Substitutions in an antibody Fv directed at Porphyromonas RaiA

Target, the ribosome-associated translation inhibitor RaiA: MKTRVQAVNFEISQQLIDFVEKRVGKLERFYADIINADVALTVDKKEQAMNKRARITLAIKGPDLFSEKLADTFEEAVVEACEALEKQLEKHKERK

Starting Fv: VH: EVQLVESGGGLVKPGGSLRLSCAASGFTFSNYIMHWVRQTPEKRLEWVATIKPDGSETYFPDSVKGRFTISRDNAKNSLYLQMNSLRAEDTAVYYCARGSPGLDGSVSWEIDVWGQGTTVTVSS VL: DIVMTQTPLSLSVTPGQPASISCKSSQRRVRSKGVTVLNWYLQKPGQSPQLLIYYDDNRASGVPDRFSGSGSGTDFTLKISRVEAEDVGVYYCMQRVKHTYTFGGGTKVEIK

Modelled complex:
């Protein structure tokens, strides 16, 4: 599965890219036929609590799956968004 | 190099009070979440307190909530733990700890760097 | 309240052999209260704990690649692919649920 990571309004480090790719890659354990993943990371208002936003879109056969989470860190936002997508992937499997 | 040096430990009777200090160096103290973690004589690790970089929020387990207060002085690179109404079960080595650096300018909640500890003994 | 159970309580390993440490959370739906993170620490003899693994399976800076974390939900494992003399000490898991931190009871690793 190919994962694209985009930082919308900040300079992203390779360490954060690697973290995101590793965590999002685990979604294949829930559904092997994910086509790709697009991750958009945004800092909302600077110096505001829970201002790290992760938007994750999974391309699958059928409609895309999407999750958006805010947290104090990108790590938390990405983990929460992935956990929401895991639930959506499980429901998608159940429809078959 | 990151250094955390705890002080203020000692022997105190049950019901007493004690104030621990932690001197930080080698990093920009005001950017980090800080913690206190204790290690009992049985070698169990127990989280005690957490404080945000600006001091705006503090967090405690139920076992110490209402008895312990965490504070920081960012101008002095110092972290404090005020312990009141001490009990025998509070006997432990108390570690000052720094949160890990967050990725790309964020602040991380994970406990990363630990000091060498200061011993608190609560005994009649 | 969450209890973190580590097994085994102690482990005696021949140098160069693998080791595996299990950590299990008593709380079933831990994710229902926000982000759940599992970290691993090593306390070498006479030293303070040091972070080995964070967010389930990410090695901390400077940690050799013979250390790996795995697991999800309530069941987590730390593996050492080839134990070395410097790996002796007590290993602790720690689960964070939002702003609450719970340590496991520890696993002592010794060299035979």
């Amino acid at each position: 599965m190919k994962t694209r990571v985009q930082a919308v309004n900040f300079e992203i480090s390779q360490q954060l890219i690697d973290f995101v790719e590793k965590r999002v890659g685990k979604l294949e354990r829930f559904y092997a036929d994910i086509i790709n993943a697009d991750v958009a990371l945004t800092v909302d208002k600077k110096e505001q609590a829970m201002n790290k936003r992760a938007r994750i879109t999974l391309a699958i056969k059928g409609p895309d799956l999407f999750s958006e989470k805010l947290a104090d860190t990108f790590e938390e936002a990405v983990v929460e968004a992935c956990e929401a997508l895991e639930k959506q992937l499980e429901k998608h499997k159940e429809r078959k | 190099e990151v250094q955390l040096v705890e002080s203020g430990g000692g022997l105190v009777k049950p019901g007493g009070s004690l104030r621990l200090s932690c001197a930080a160096s080698g990093f920009t103290f005001s950017n980090y979440i800080m913690h206190w973690v204790r290690q009992t004589p049985e070698k169990r690790l127990e989280w005690v307190a957490t404080i945000k970089p600006d001091g705006s929020e503090t967090y405690f387990p139920d076992s110490v909530k209402g008895r312990f207060t965490i504070s920081r002085d960012n101008a002095k690179n110092s972290l404090y733990l005020q312990m009141n109404s001490l009990r025998a079960e509070d006997t432990a080595v108390y570690y000052c700890a720094r949160g890990s650096p967050g990725l790309d300018g964020s602040v991380s909640w994970e406990i990363d760097v630990w000091g060498q500890g200061t011993t608190v003994t609560v005994s009649s | 309240d969450i209890v973190m159970t580590q097994t085994p309580l102690s482990l005696s390993v021949t140098p160069g052999q693998p080791a595996s440490i299990s950590c299990k959370s008593s709380q079933r739906r831990v994710r229902s209260k926000g982000v759940t993170v599992l970290n691993w620490y090593l306390q070498k003899p006479g030293q303070s704990p040091q972070l080995l693994i964070y967010y389930d399976d990410n090695r901390a800076s400077g940690v050799p690649d013979r250390f790996s974390g795995s697991g999800s939900g309530t069941d987590f494992t730390l593996k050492i692919s080839r134990v070395e003399a410097e790996d002796v000490g007590v290993y602790y898991c720690m689960q964070r649920v939002k702003h609450t931190y719970t340590f496991g009871g520890g696993t002592k690793v010794e060299i035979k």

The site is largely helical, with a hydrophobic patch (target L16, F19, F74 and V79), acidic residues (D72, E75, E76, E80 and E83) and the basic K22 and K26. The Fv meets it with CDR-H3 and all three light-chain CDRs. Its residues are labelled heavy or light and numbered sequentially along each chain. All structures and binding effects are computed, not measured. Each trial modifies the baseline, the best design so far, and is compared with it.

Trial 1. Light V35N replaces a CDR-L1 valine that rests against target E76 and E80. For the V35N variant, the predicted binding affinity declines sharply. No reliable complex is modelled. Valine probably fits against the aliphatic stems of these glutamates, where a polar amide would be costly to bury.

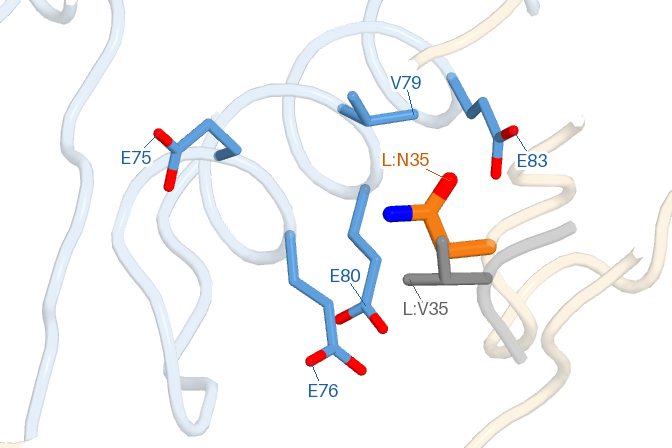
Light V35N near target E76, V79 and E80, with the old side chain gray, the new one orange and target residues blue. Dashes in these pictures mark polar contacts in a single prediction; the text counts only contacts that most of the models share.

Trial 2. Light R96Y replaces the CDR-L3 arginine that forms a salt bridge with target E76. As a result of R96Y, much of the predicted affinity is lost. The binding mode becomes uncertain, plausibly because a neutral ring cannot compensate the glutamate's charge.

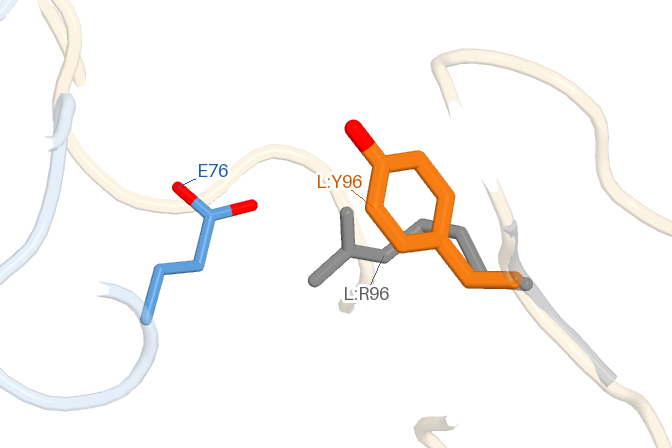
Light R96Y beside target E76, with the variant overlaid on the baseline pose.

Trial 3. Heavy D104V/S106Q accompanies light R31Y. Heavy D104 contacts target F10, heavy S106 grazes target K52, D72 and T73, and light R31 pairs with target E83. Against the target, the combination makes for a worse predicted binder. The Fv cannot be placed with confidence. Loss of the salt bridge may contribute, but no substitution is isolated.

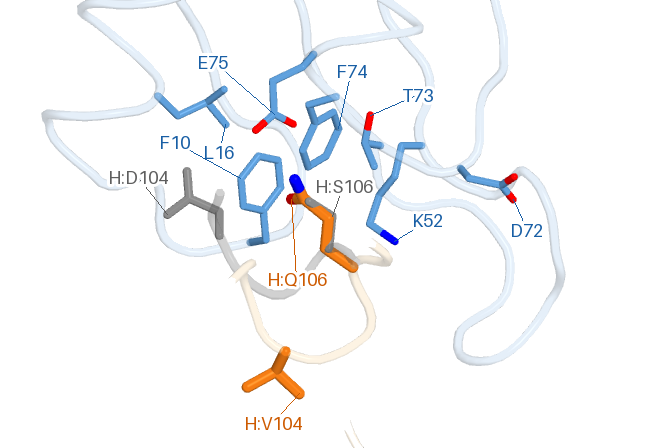
Heavy D104V/S106Q overlaid on the baseline pose, near target F10, K52, D72 and T73.

Trial 4. Heavy D104H/V107N changes the CDR-H3 aspartate beside target F10 and a valine that brushes target D72 and T73. For this variant, the predicted affinity improves, and it becomes the baseline. Heavy H104 lies against target F10 and F74, while heavy N107 remains peripheral. An imidazole may suit these aromatic neighbours, although this trial cannot apportion the gain.

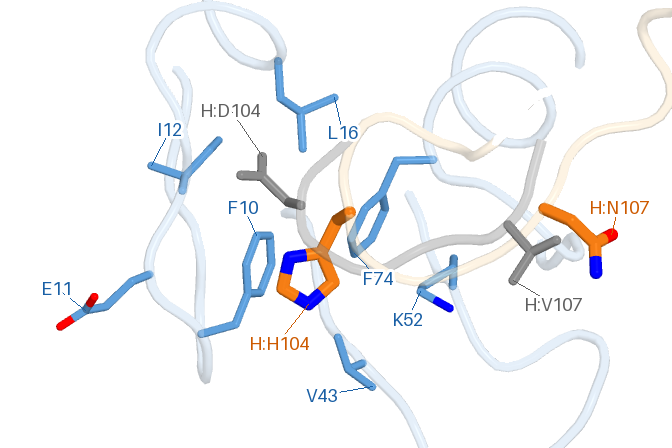
Heavy D104H/V107N with target F10, L16, K52 and F74.

Trial 5. Heavy L103K joins light D57E/R96A. Heavy L103 nestles among target Q15, L16, F19 and E75, with a backbone hydrogen bond to E75. Light D57 pairs with target K22 and K26, and light R96 with target E76. As a result of these substitutions, predicted affinity is lost to a large degree. No dependable pose emerges. A charge in the hydrophobic patch, a longer acid and a missing salt bridge could each be responsible.

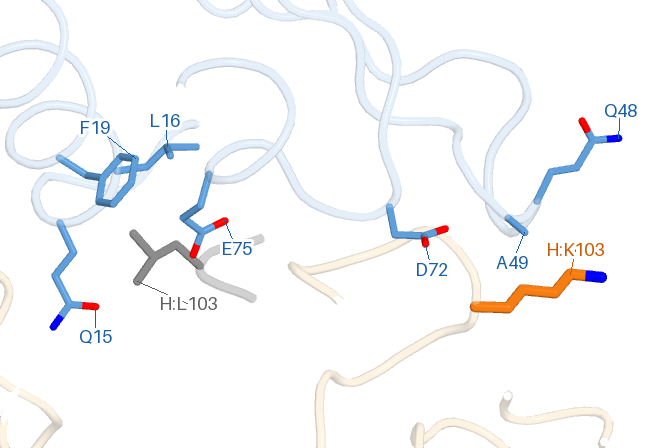
Heavy L103K overlaid on the baseline pose, among target Q15, L16, F19 and E75.

Trial 6. Heavy S106R is combined with light R31N/V35E. In the baseline, heavy S106 skims target D72 and T73, light R31 touches target K87 and pairs with E90, and light V35 meets target E76 and E80. Against the target, this set makes for a much worse predicted binder. Its contacts cannot be assigned reliably. Repulsion between light E35 and the target glutamates is one likely cause.

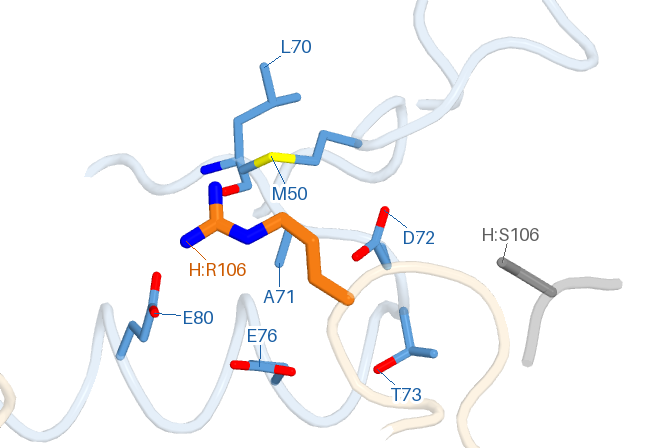
Heavy S106R overlaid on the baseline pose, near target D72, T73 and E76.

Trial 7. Light R29Q/G34N/D57R alters an arginine paired with target E83, a glycine marginally touching that glutamate, and the aspartate engaging target K22 and K26. For this variant, the computed affinity declines steeply. The pose is unresolved. An arginine facing lysines would turn attraction into repulsion, though the CDR-L1 substitutions may also matter.

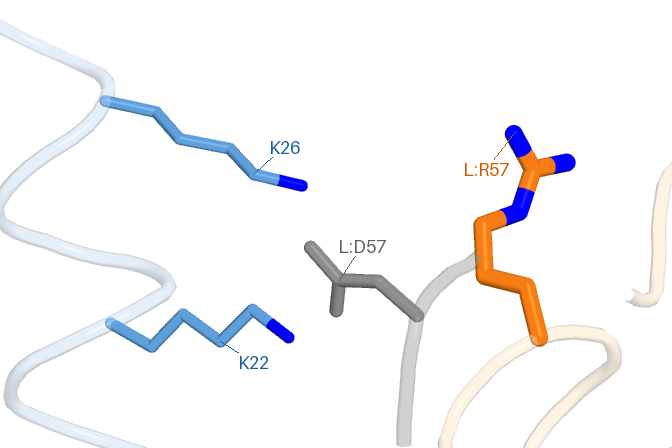
Light D57R with target K22 and K26.

Trial 8. Heavy G102S/H104D replaces a glycine that grazes target E75 and the histidine against target F10 and F74. As a result of G102S/H104D, a great deal of modelled affinity is lost. Heavy D104 still contacts these phenylalanines, but heavy S102 has no stable partner, and heavy L103 loses its backbone hydrogen bond to target E75. The loop may need a conformation that glycine adopts more readily.

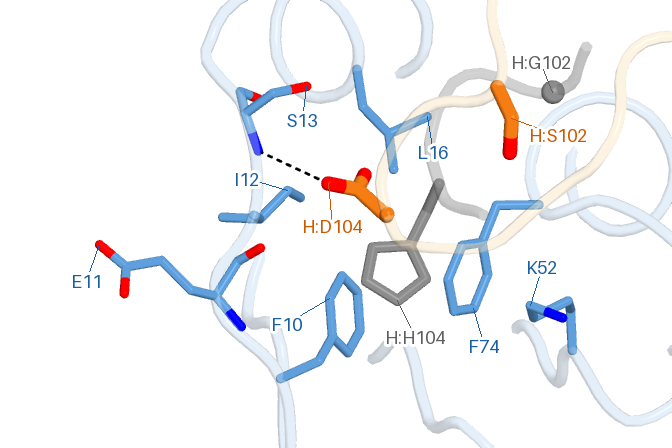
Heavy G102S/H104D with target F10, S13, L16 and F74.

Trial 9. Heavy H104D alone removes the histidine contacting target F10 and F74. Against the target, H104D makes for a worse predicted binder. The aspartate retains only target F74, suggesting that histidine covers the aromatic patch better in this baseline. The smaller decline than in trial 8 implies that heavy G102S carries its own cost.

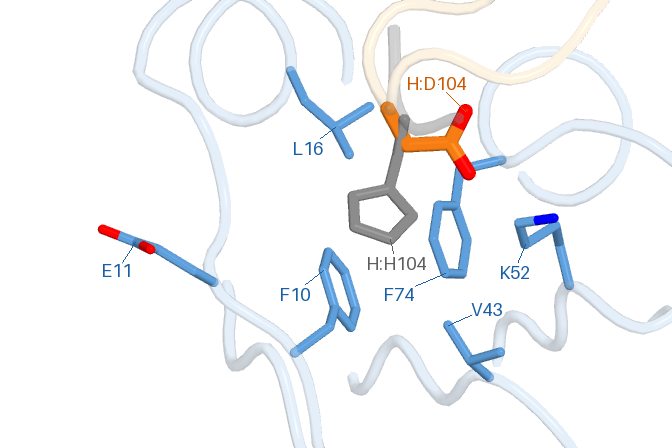
Heavy H104D with target F10, K52 and F74.

Trial 10. Light N58R replaces a CDR-L2 asparagine lying against target F19. For the N58R variant, the expected affinity declines greatly. The model settles on no clear arrangement. Arginine may be too long for this space, and its charge would lie near target K22 and R23.

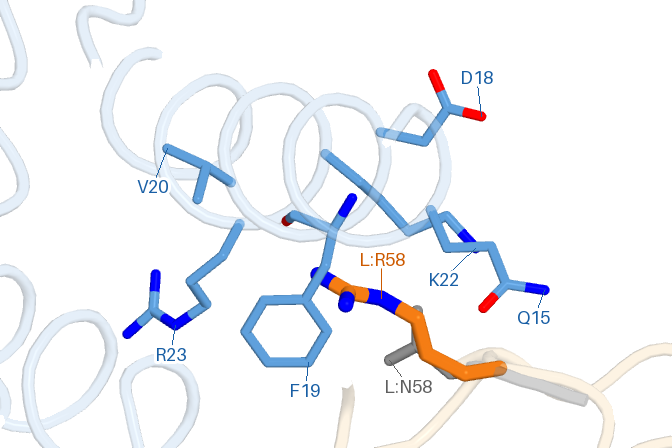
Light N58R overlaid on the baseline pose, near target F19, K22 and R23.

Trial 11. Heavy G102S/H104D is paired with light K98G. Heavy G102 grazes target E75, heavy H104 contacts target F10 and F74, and light K98 has no persistent contact. As a result of the three substitutions, much predicted affinity is lost. Heavy S102 hydrogen-bonds to target E75, and heavy L103 gains a backbone hydrogen bond to target S13. Heavy D104 keeps only target F74, and light G98 stays unengaged. These contacts do not explain so large a decline, which again suggests a cost in replacing the glycine.

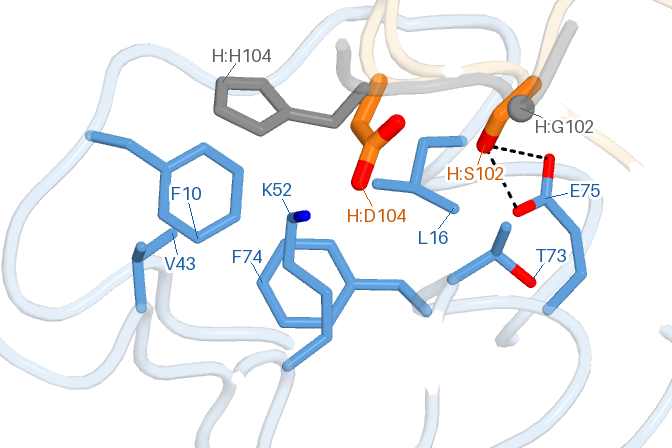
Heavy G102S/H104D with target F10, F74 and E75.

Trial 12. Heavy H104I puts a branched aliphatic residue in place of the histidine against target F10 and F74. Against the target, H104I makes for a far worse predicted binder. Isoleucine leaves the rings and only brushes target K52. Hydrophobicity alone appears insufficient, and β-branching may fit this loop poorly.

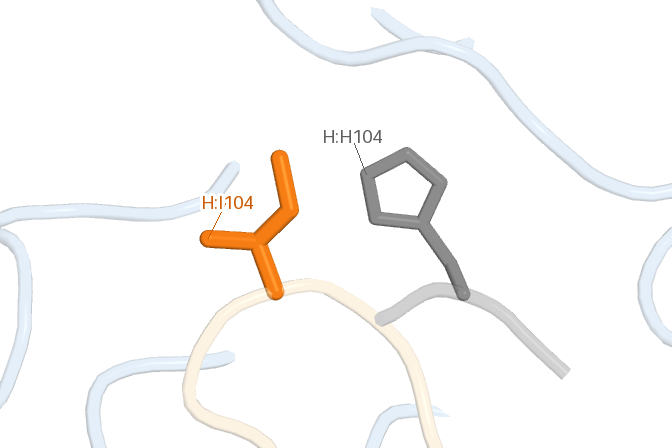
Heavy H104I, with the baseline Fv overlaid on the variant's pose.

Trial 13. Heavy W109F accompanies light Y55A/D56N. Light Y55 lies across target F19, E75 and V79, whereas heavy W109 only skims target D72 and E76, and light D56 grazes target K26. For this variant, the predicted affinity declines severely. No trustworthy complex results. Removing the tyrosine ring probably leaves a gap, but its share of the loss is not isolated.

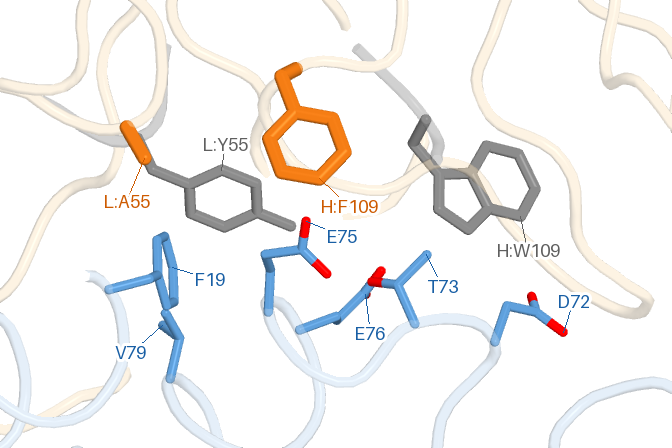
Light Y55A and heavy W109F overlaid on the baseline pose, with target F19, D72, E75 and V79.

Trial 14. Heavy N107P replaces an asparagine in marginal contact with target D72 and T73. As a result of N107P, predicted affinity is gained, and the substitution enters the baseline. Proline itself only grazes target T73, but neighbouring heavy S106 acquires a hydrogen bond to target K52. The benefit may come from restricting CDR-H3 to a suitable shape.

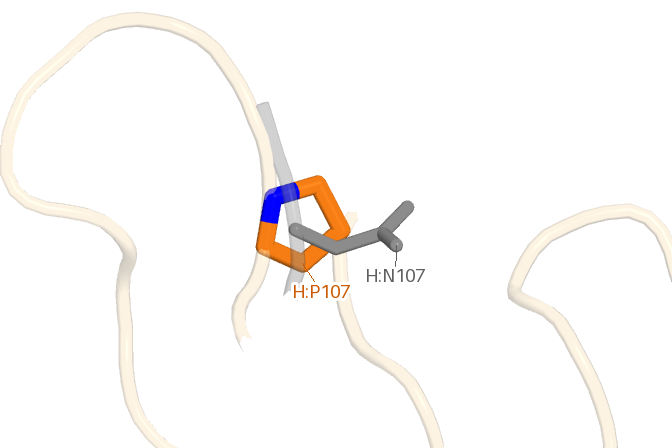
Close-up of heavy N107P.

Trial 15. Heavy H104D joins light T36I/H99N. Heavy H104 contacts target F10 and F74, light T36 brushes target E83, and light H99 has no lasting contact. Against the target, the combination makes for a better predicted binder and is retained. Heavy D104 touches target F74, and neither new light residue engages the target steadily. Heavy L103 gains a backbone hydrogen bond to target S13 and heavy W109 a hydrogen bond to target D72, while heavy S106 loses its bonds to target K52 and the D72 backbone. Since heavy H104D alone is unfavourable in trial 9, the light substitutions or the presence of heavy P107 may alter how the loops sit.

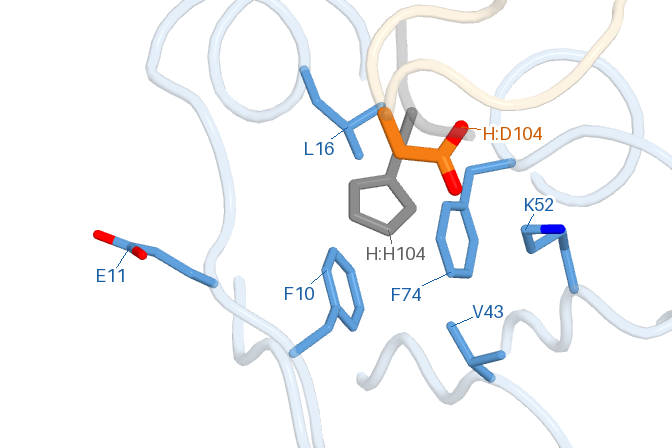
Heavy H104D with target F10, L16 and F74.

The best design overall is that of trial 15. It differs from the start by heavy V107P and light T36I/H99N, and is predicted to bind far better.

Final Fv: VH: EVQLVESGGGLVKPGGSLRLSCAASGFTFSNYIMHWVRQTPEKRLEWVATIKPDGSETYFPDSVKGRFTISRDNAKNSLYLQMNSLRAEDTAVYYCARGSPGLDGSPSWEIDVWGQGTTVTVSS VL: DIVMTQTPLSLSVTPGQPASISCKSSQRRVRSKGVIVLNWYLQKPGQSPQLLIYYDDNRASGVPDRFSGSGSGTDFTLKISRVEAEDVGVYYCMQRVKNTYTFGGGTKVEIK

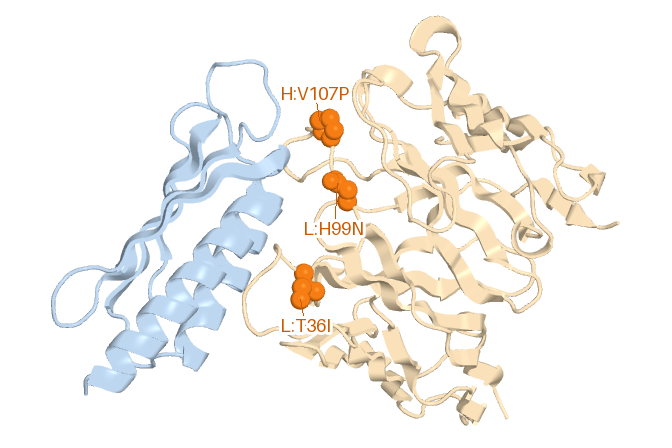
The final complex, with the target pale blue, the Fv pale orange and side chains that differ from the start as orange spheres.

The predictions favour a binder that covers the hydrophobic patch and matches the charges around it. Aliphatic heavy L103, aromatic light Y55 and compact, neutral light N58 surround target F19, while small, nonpolar light V35 meets target E76, V79 and E80. Acidic light D57 faces target K22 and K26, and basic light R96 and R29 pair with target E76 and E83, respectively. Single substitutions support the choices at light 35, 58 and 96; the others rest on contacts and combined changes.

In CDR-H3, the predictions favour glycine at heavy 102 and proline at heavy 107, probably for loop shape, with heavy W109 reaching target D72. Heavy 104 depends on context: histidine outperforms aspartate in direct comparison, yet the best design carries aspartate. The changes to avoid are β-branched residues at heavy 104, polar residues at light 35, a long cation at light 58, loss of the charge at light 96 and, more tentatively, like charges facing each other across the interface.